# Side-chain swaps in a nanobody against an ester cyclase

## The starting design

The target is an ester cyclase from Actinomycetes, possibly a single domain of the protein, and the binder is a nanobody of 113 residues. Every structure and outcome here is a computational prediction, not an experimental measurement.

Target sequence: MTEDTDAMLRRLERAWNDQDIETIAGLFTDDCVYEDFAEGAYVTAPDGVREFAAAVYATMPDFSLTLRRIGTGPTHGVSEWTITATWRGEFEGVDRTGTRVEFSGLSMYEFADGRIKRNSDCWDYTVLAKQMRVLPERLREVL

Starting nanobody: QVQLQESGGGLVQAGGSLRLSCAASGNTKSIYFMGWYRQAPGKEREFVAAIAWNGNAVYADSVKGRFTISRDNAKNTVYLQMNSLKPEDTAVYYCASSSGSYWGQGTQVTVSS

Predicted complex (target, then binder):
């Protein structure tokens, strides 16, 4: 039980690092939700997960994910992770191609039917914004 | 189901500008990473630019510095501002999701010498 859910998160980690979008999507239930609180992203169904992953790899073609710690039970799990990459393209409307990034966060998971029903990423966007040397638009809107 | 509808194509002289629009309708929660592709007669379809829901964008080298992709999430619309147009930019421009699941009908862009 716990071994199976731990193994599922390690499969997810490996699939992300292999850029295997179809395996990533296959780890999610048909009615899944993928959300990222820092970016304000919210997508549904495995097709939405594919779209989110495609955006990650387009902007971070050398994306690397490390699940430093995981803790899972039969219905829920958490991970503590670090991402490293070299950015490609624009960030907040400014070309930051070649910028090295490293940021950490936590994710919560809900499991159903041996798959992931919900994946919620939580991390500090200002860490990335500082590395990119860009003031996020959302902060400008409140000033 | 998502429907994509392009607009803004046309005929323009070299050095001119054109702005393409792609409006998405239907279940827009399944679209996150949208872009533009183009196909000239007798050639393979090629990537032009794409933008994620959060505004992060990537460009093909051939258009970088001349084209700008943007989006208005409130209107579920993606835009391609094309400046300094060249005859080799002549093509049918397609709006599409990166997963390949959703494609627009295409809009013709013709750049005359």
């Amino acid at each position: 039980m716990t071994e199976d859910t731990d193994a599922m998160l390690r499969r997810l980690e490996r699939a992300w690092n292999d850029q295997d979008i179809e395996t990533i999507a296959g780890l999610f239930t048909d009615d899944c939700v993928y959300e990222d609180f820092a970016e304000g992203a919210y997508v549904t169904a495995p097709d939405g997960v594919r779209e989110f992953a495609a955006a990650v790899y387009a902007t971070m073609p050398d994306f690397s994910l490390t699940l430093r710690r995981i803790g899972t039970g039969p219905t829920h799990g958490v991970s503590e992770w670090t991402i490293t990459a070299t950015w490609r393209g624009e960030f907040e409307g400014v070309d930051r191609t070649g910028t090295r990034v490293e940021f950490s966060g936590l994710s919560m998971y809900e499991f159903a039917d041996g798959r992931i029903k919900r994946n919620s990423d939580c991390w500090d966007y200002t860490v990335l914004a500082k590395q990119m040397r860009v003031l996020p638009e959302r902060l400008r809107e409140v000033l | 189901q998502v429907q994509l509808q392009e607009s803004g194509g046309g005929l323009v002289q070299a050095g001119g500008s054109l702005r393409l629009s792609c409006a998405a309708s239907g279940n827009t929660k399944s679209i996150y990473f949208m872009g533009w592709y183009r196909q000239a007669p007798g050639k393979e379809r090629e990537f032009v630019a794409a933008i994620a829901w959060n505004g992060n964008a990537v460009y093909a080298d051939s258009v970088k510095g001349r084209f700008t992709i943007s989006r208005d999430n409130a209107k579920n619309t993606v835009y391609l501002q094309m400046n300094s147009l060249k005859p080799e930019d002549t093509a049918v421009y397609y709006c599409a999701s990166s997963s390949g699941s959703y494609w627009g009908q295409g809009t013709q862009v013709t750049v005359s010498s």

Numbering runs sequentially along each chain rather than by an antibody scheme. Target residues are marked as such, and all others belong to the nanobody.

The nanobody lies across a target helix and the neighboring strands and loops. In CDR1, Y32 hydrogen-bonds to target E39 and nestles among target A41, V43, E51, F52 and A55, while F33 covers the helix. In CDR2, W53 rests on target G40 and A41, N54 hydrogen-bonds to target E39, and residues 56 to 59 reach target A58, T59, W87, E90 and F91. In CDR3, S97 and S99 hydrogen-bond to target E51. Framework K64 forms a salt bridge with target D95.

Each variant is made from the best design so far, the incumbent, and compared with it.

## N54R

With N54R, predicted affinity decreases sharply. The asparagine hydrogen-bonds to target E39, and arginine could in principle pair with that acid, yet the variant has no reliable placement on the target. The longer side chain may not fit where the short amide does.

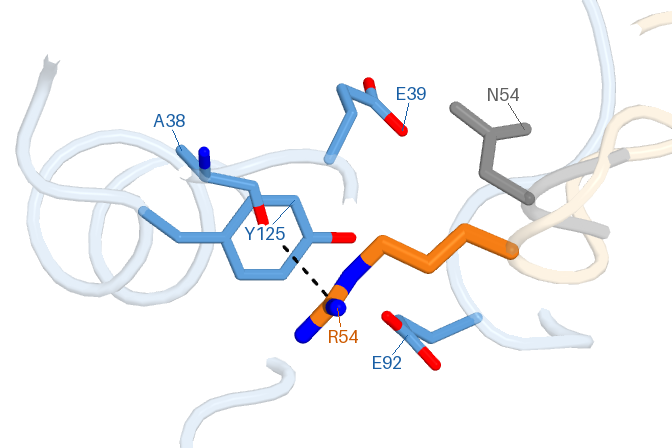
The N54R swap near target E39, E92 and Y125, with the old side chain gray, the new one orange and target residues blue. Here and below, any dashes link polar atoms that lie close in one sampled model; the text counts only contacts that most of the models share.

## F33Y

F33Y comes out behind in the prediction. F33 lays its ring on target A54, A55 and A58, and its backbone hydrogen-bonds to target E51. The tyrosine version yields no trustworthy complex, perhaps because a hydroxyl is poorly suited to this nonpolar patch.

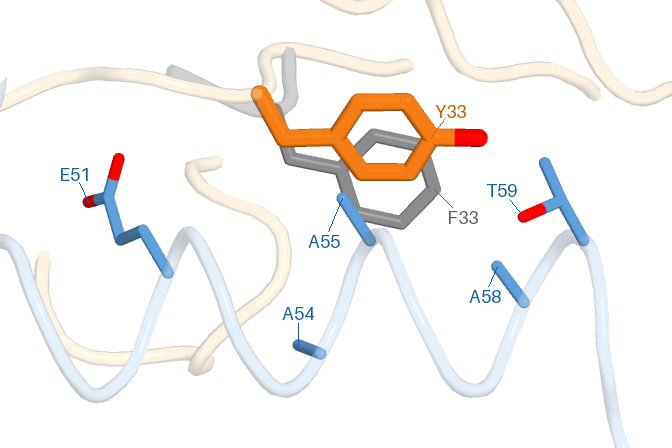
F33Y beside target E51, A54, A55 and A58.

## S101Y

S101Y brings a large decrease in predicted affinity. This CDR3 serine only grazes target D47, and with tyrosine the binding mode becomes uncertain. So light a contact does not explain the loss, although the ring may disturb the loop.

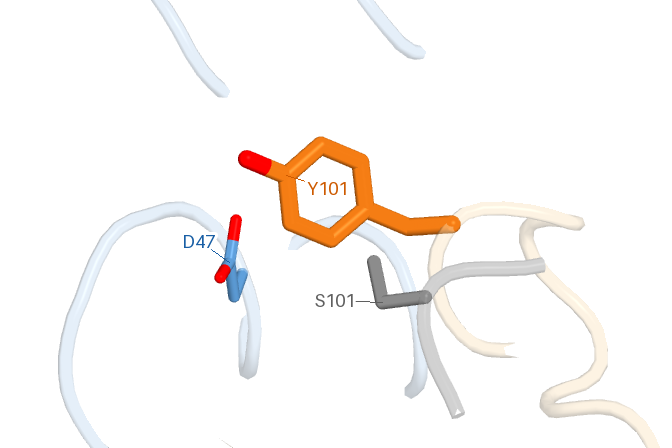
S101Y near target D47.

## F33V

F33V falls far behind in the prediction, and its position on the target is unresolved. Valine is nonpolar, but it is short and branched, and probably cannot cover the target's alanines as a flat ring does.

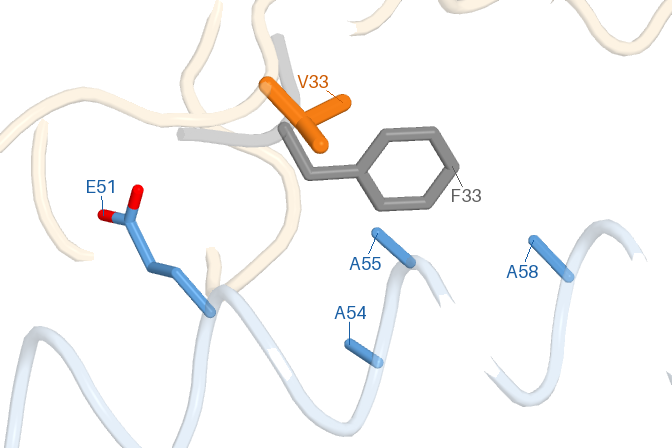
F33V with target E51, A54, A55 and A58.

## F33R + Y59H

Predicted affinity decreases for F33R + Y59H, which settles into no dependable pose. One swap puts a charge where the ring covers the helix, and the other replaces a CDR2 tyrosine that leans on target E90. Their effects cannot be separated.

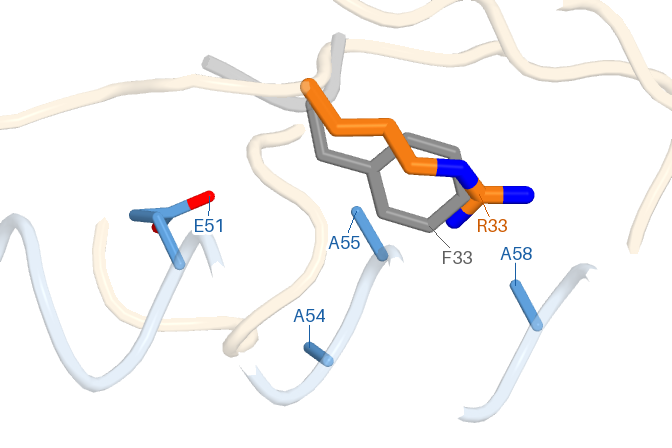
F33R alongside target E51, A54, A55 and A58.

## Y59K

Y59K increases predicted affinity and becomes the incumbent. Where tyrosine merely rests against target E90, lysine forms a salt bridge with it. A flexible, positive side chain appears to suit this acidic loop residue better than an aromatic ring.

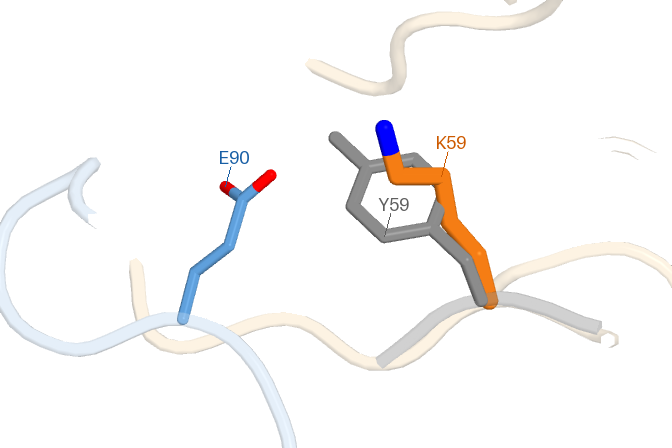
Y59K next to target E90.

## S101T

In the prediction, S101T comes out behind. Threonine brushes target E51 as well as D47, but the backbone hydrogen bond from F33 to target E51 disappears. Since tyrosine also fares poorly, position 101 may have little room for anything larger than serine.

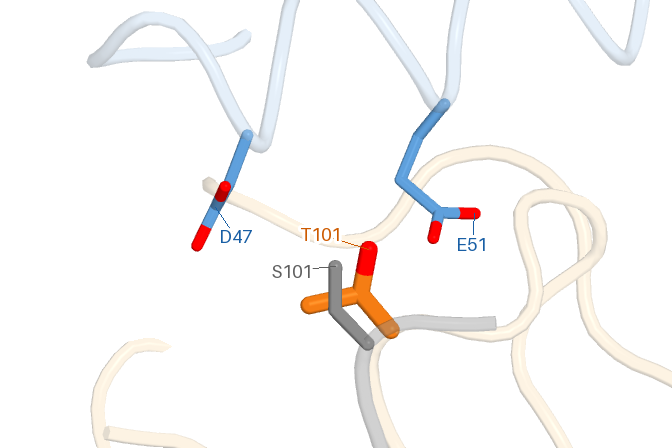
S101T near target D47 and E51.

## A57P

A57P lowers predicted affinity greatly. A57 touches target E90 and shares a backbone-to-backbone hydrogen bond with it, whereas the proline variant cannot be placed with confidence. Proline lacks an amide hydrogen and restricts the backbone, and either property could break this pairing.

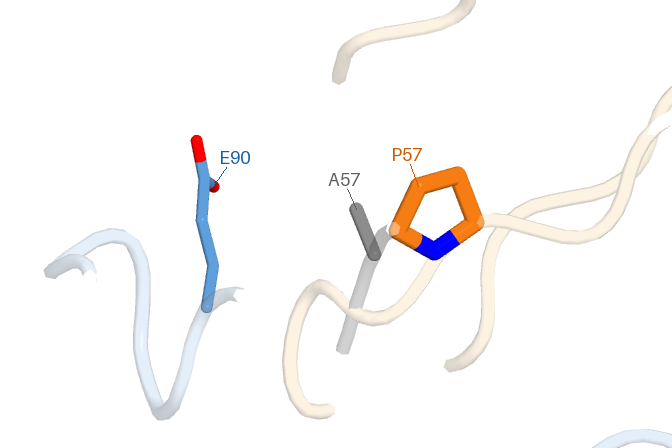
A57P beside target E90.

## K29D + W53K

K29D + W53K leaves predicted affinity essentially unchanged, so the incumbent stays. In CDR1, residue 29 keeps its backbone hydrogen bond to target T44 despite the charge reversal. W53 has no stable target contact in this incumbent, and neither does the lysine replacing it. Elsewhere, S98 loses a backbone hydrogen bond to target E51.

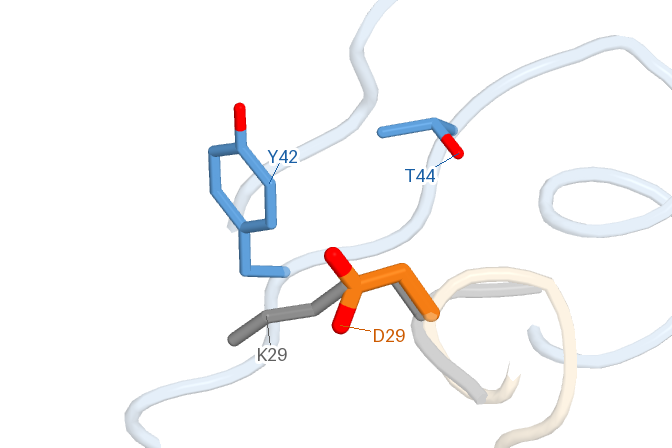
K29D with target Y42 and T44.

## N56K

The prediction puts N56K far behind. N56 lies against target W87 and F91, and with lysine no convincing arrangement emerges. A long, charged side chain may be hard to accommodate against these aromatic rings.

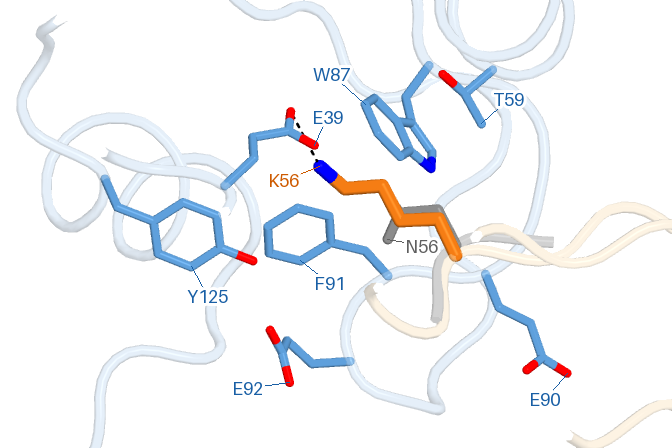
N56K amid target E39, T59, W87, E90 and F91.

## K29D + S98G

Predicted affinity increases greatly with K29D + S98G, and both swaps are carried forward. D29 rests against target T44 in place of the earlier backbone hydrogen bond, while G98 keeps the backbone hydrogen bond that serine makes to target E51. F33 trades its own hydrogen bond to target E51 for packing, and Y102 in CDR3 settles against target D47.

Glycine may let CDR3 fit the helix more closely. The neutral result of K29D + W53K hints that S98G matters, but neither swap is tested alone, so the gain belongs to the pair.

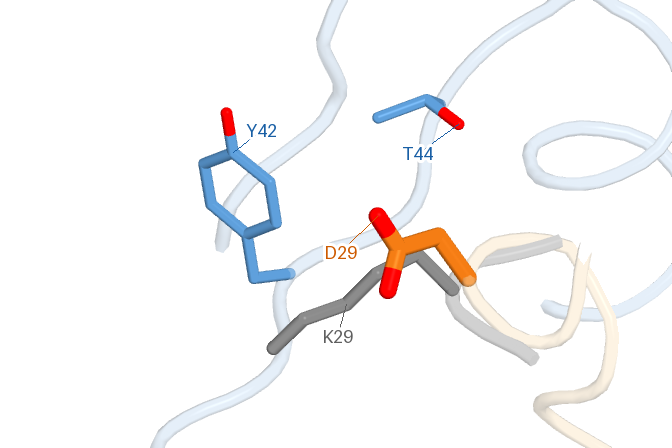
K29D beside target Y42 and T44.

## N54H

N54H decreases predicted affinity. Histidine touches target E39 but lacks the asparagine's hydrogen bond, and Y102 loses its packing on target D47. Contact between V58 and target R88, and a restored salt bridge from K64 to target D95, do not compensate. Taken with N54R, this suggests that the position needs a compact hydrogen-bond donor.

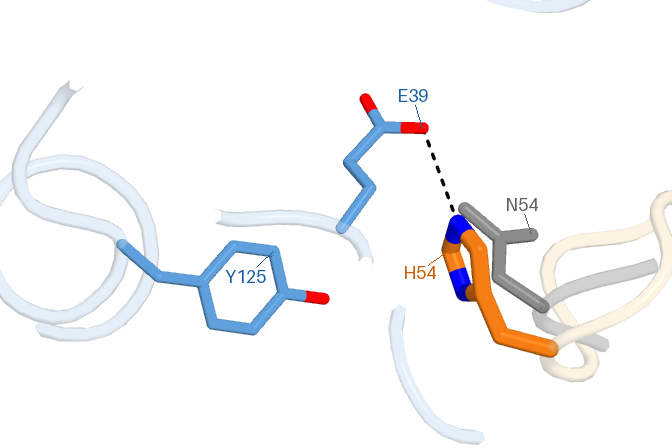
N54H near target E39 and Y125.

## F33W

F33W comes out far behind in the prediction. Tryptophan touches the same target residues as phenylalanine, E51, A54, A55 and A58, so the contacts alone do not explain the result. The larger ring system may sit less comfortably on the helix.

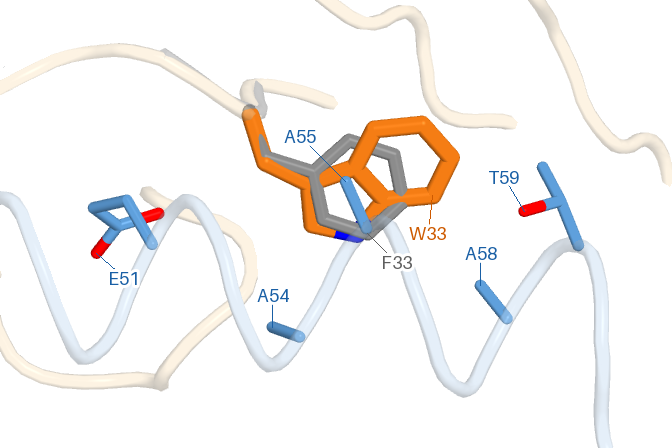
F33W against target E51, A54, A55, A58 and T59.

## Y32R + S97R

For Y32R + S97R, the decrease in predicted affinity is large, and no credible complex emerges. The pair removes both the tyrosine that bonds to target E39 from a largely nonpolar niche and the serine that bonds to target E51. Nearby acids are evidently not enough to accommodate these arginines together, though either swap could be responsible.

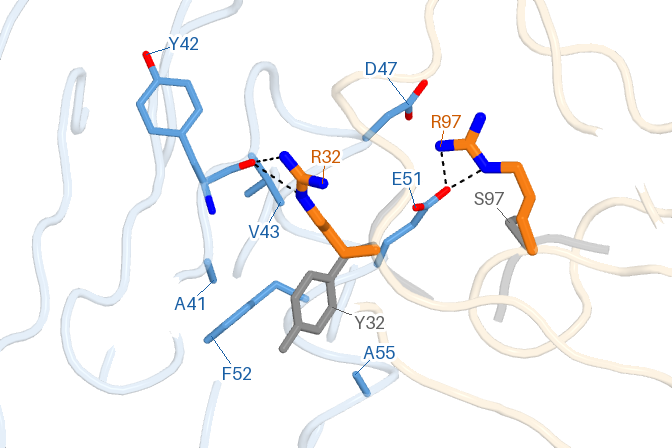
Y32R + S97R among target A41, V43, D47, E51, F52 and A55.

## N56R

Predicted affinity drops steeply with N56R. Arginine forms a salt bridge with target E39 and touches target T59 and W87, but the contact with target F91 is gone, as is the packing of F33 on target E51. As with lysine, length and charge seem to cost more here than an ion pair can repay.

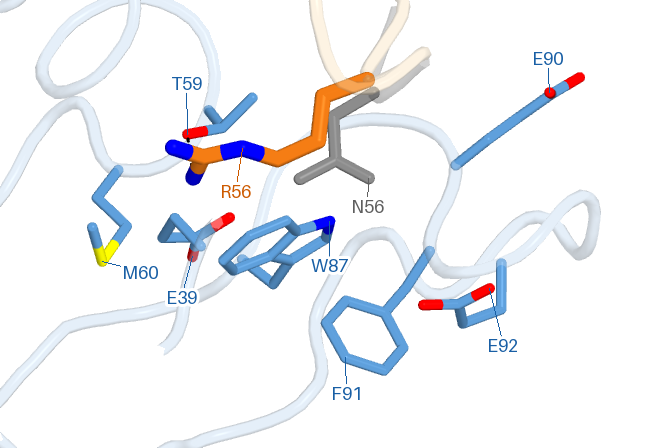
N56R with target E39, T59, W87 and F91.

## S30R

S30R comes out ahead in the prediction and is the new incumbent. This CDR1 serine touches target D47, while arginine extends across both target A45 and D47. D29 regains its backbone hydrogen bond to target T44, and W53 returns to target G40 and A41, although Y32 loses touch with the latter. No salt bridge appears at R30, so the benefit may come from broader packing and a better-seated loop.

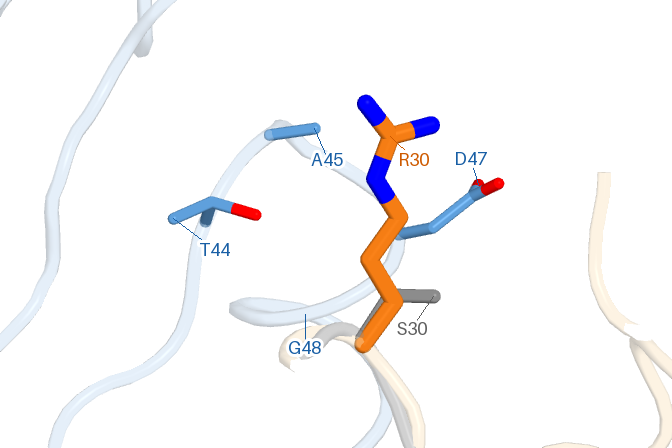
S30R near target T44, A45, D47 and G48.

## D29P + Y102K

D29P + Y102K finishes about level in the prediction and is not kept. Proline gives up the hydrogen bond and packing at target T44, while lysine replaces the tyrosine's hydrogen bond and packing at target D47 with a salt bridge. R30 loses its contacts and W53 leaves target G40, but I31 and S101 engage target E51 and Y32 recovers target A41. The gains and losses may simply cancel.

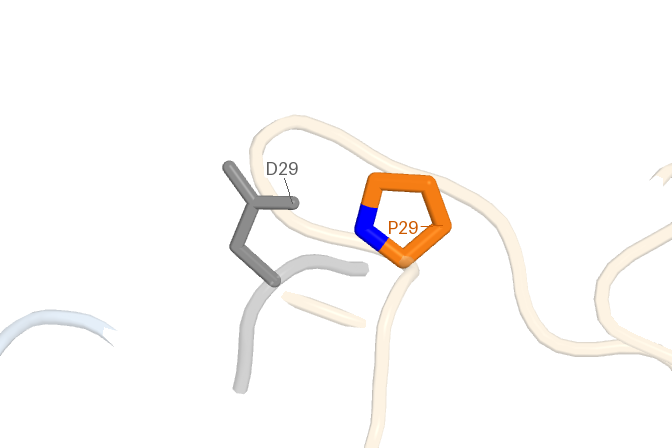
D29P, with the old binder laid onto the new pose and no target residue close enough to draw.

## F33Y

On the present incumbent, F33Y decreases predicted affinity, as it does on the starting design. This time the complex is well defined, with tyrosine touching target E51, A54, A55 and A58 just as phenylalanine does. The contacts offer no explanation, but the hydroxyl may shed water without finding a partner.

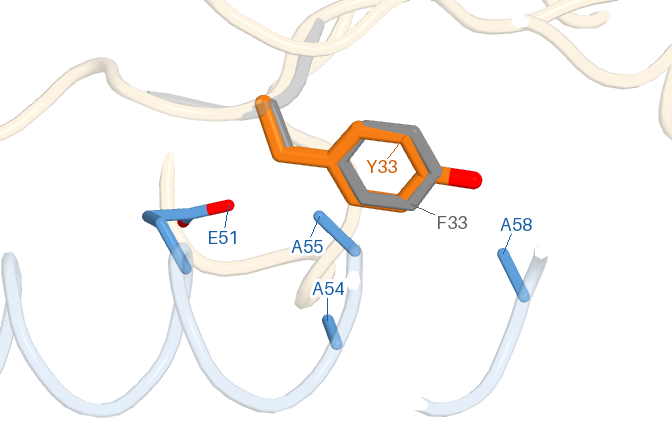
F33Y over target E51, A54, A55 and A58.

## The best design

The best design carries K29D + S30R + Y59K + S98G. Its predicted affinity is far higher than that of the starting nanobody, and its interface is modelled with confidence.

Final nanobody: QVQLQESGGGLVQAGGSLRLSCAASGNTDRIYFMGWYRQAPGKEREFVAAIAWNGNAVKADSVKGRFTISRDNAKNTVYLQMNSLKPEDTAVYYCASGSGSYWGQGTQVTVSS

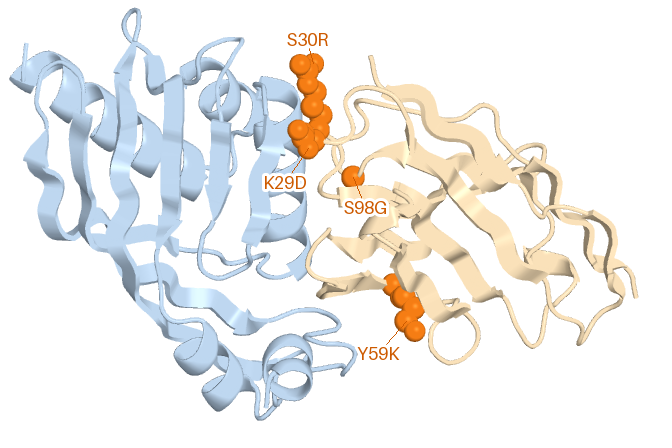
The final complex, with the target pale blue, the nanobody pale orange and side chains that differ from the start as orange spheres.

## What this target wants from a binder

On the target helix, the predictions favor phenylalanine at position 33 over smaller, larger or more polar replacements. They retain Y32 in the neighboring niche and small residues at 97 to 99, which hydrogen-bond to target E51. G98 is favored in combination with D29.

In CDR2, the predictions favor compact asparagines at 54, for target E39, and at 56, for target W87 and F91. Position 57 appears to need a backbone free to pair with target E90. Long, basic side chains help at particular sites, with K59 bridging to target E90 and R30 lying across target A45 and D47.

The predictions do not favor adding positive charge wherever a target acid is near. They argue against arginine or histidine at 54, lysine or arginine at 56, paired arginines at 32 and 97, proline at 57, and extra bulk at 101.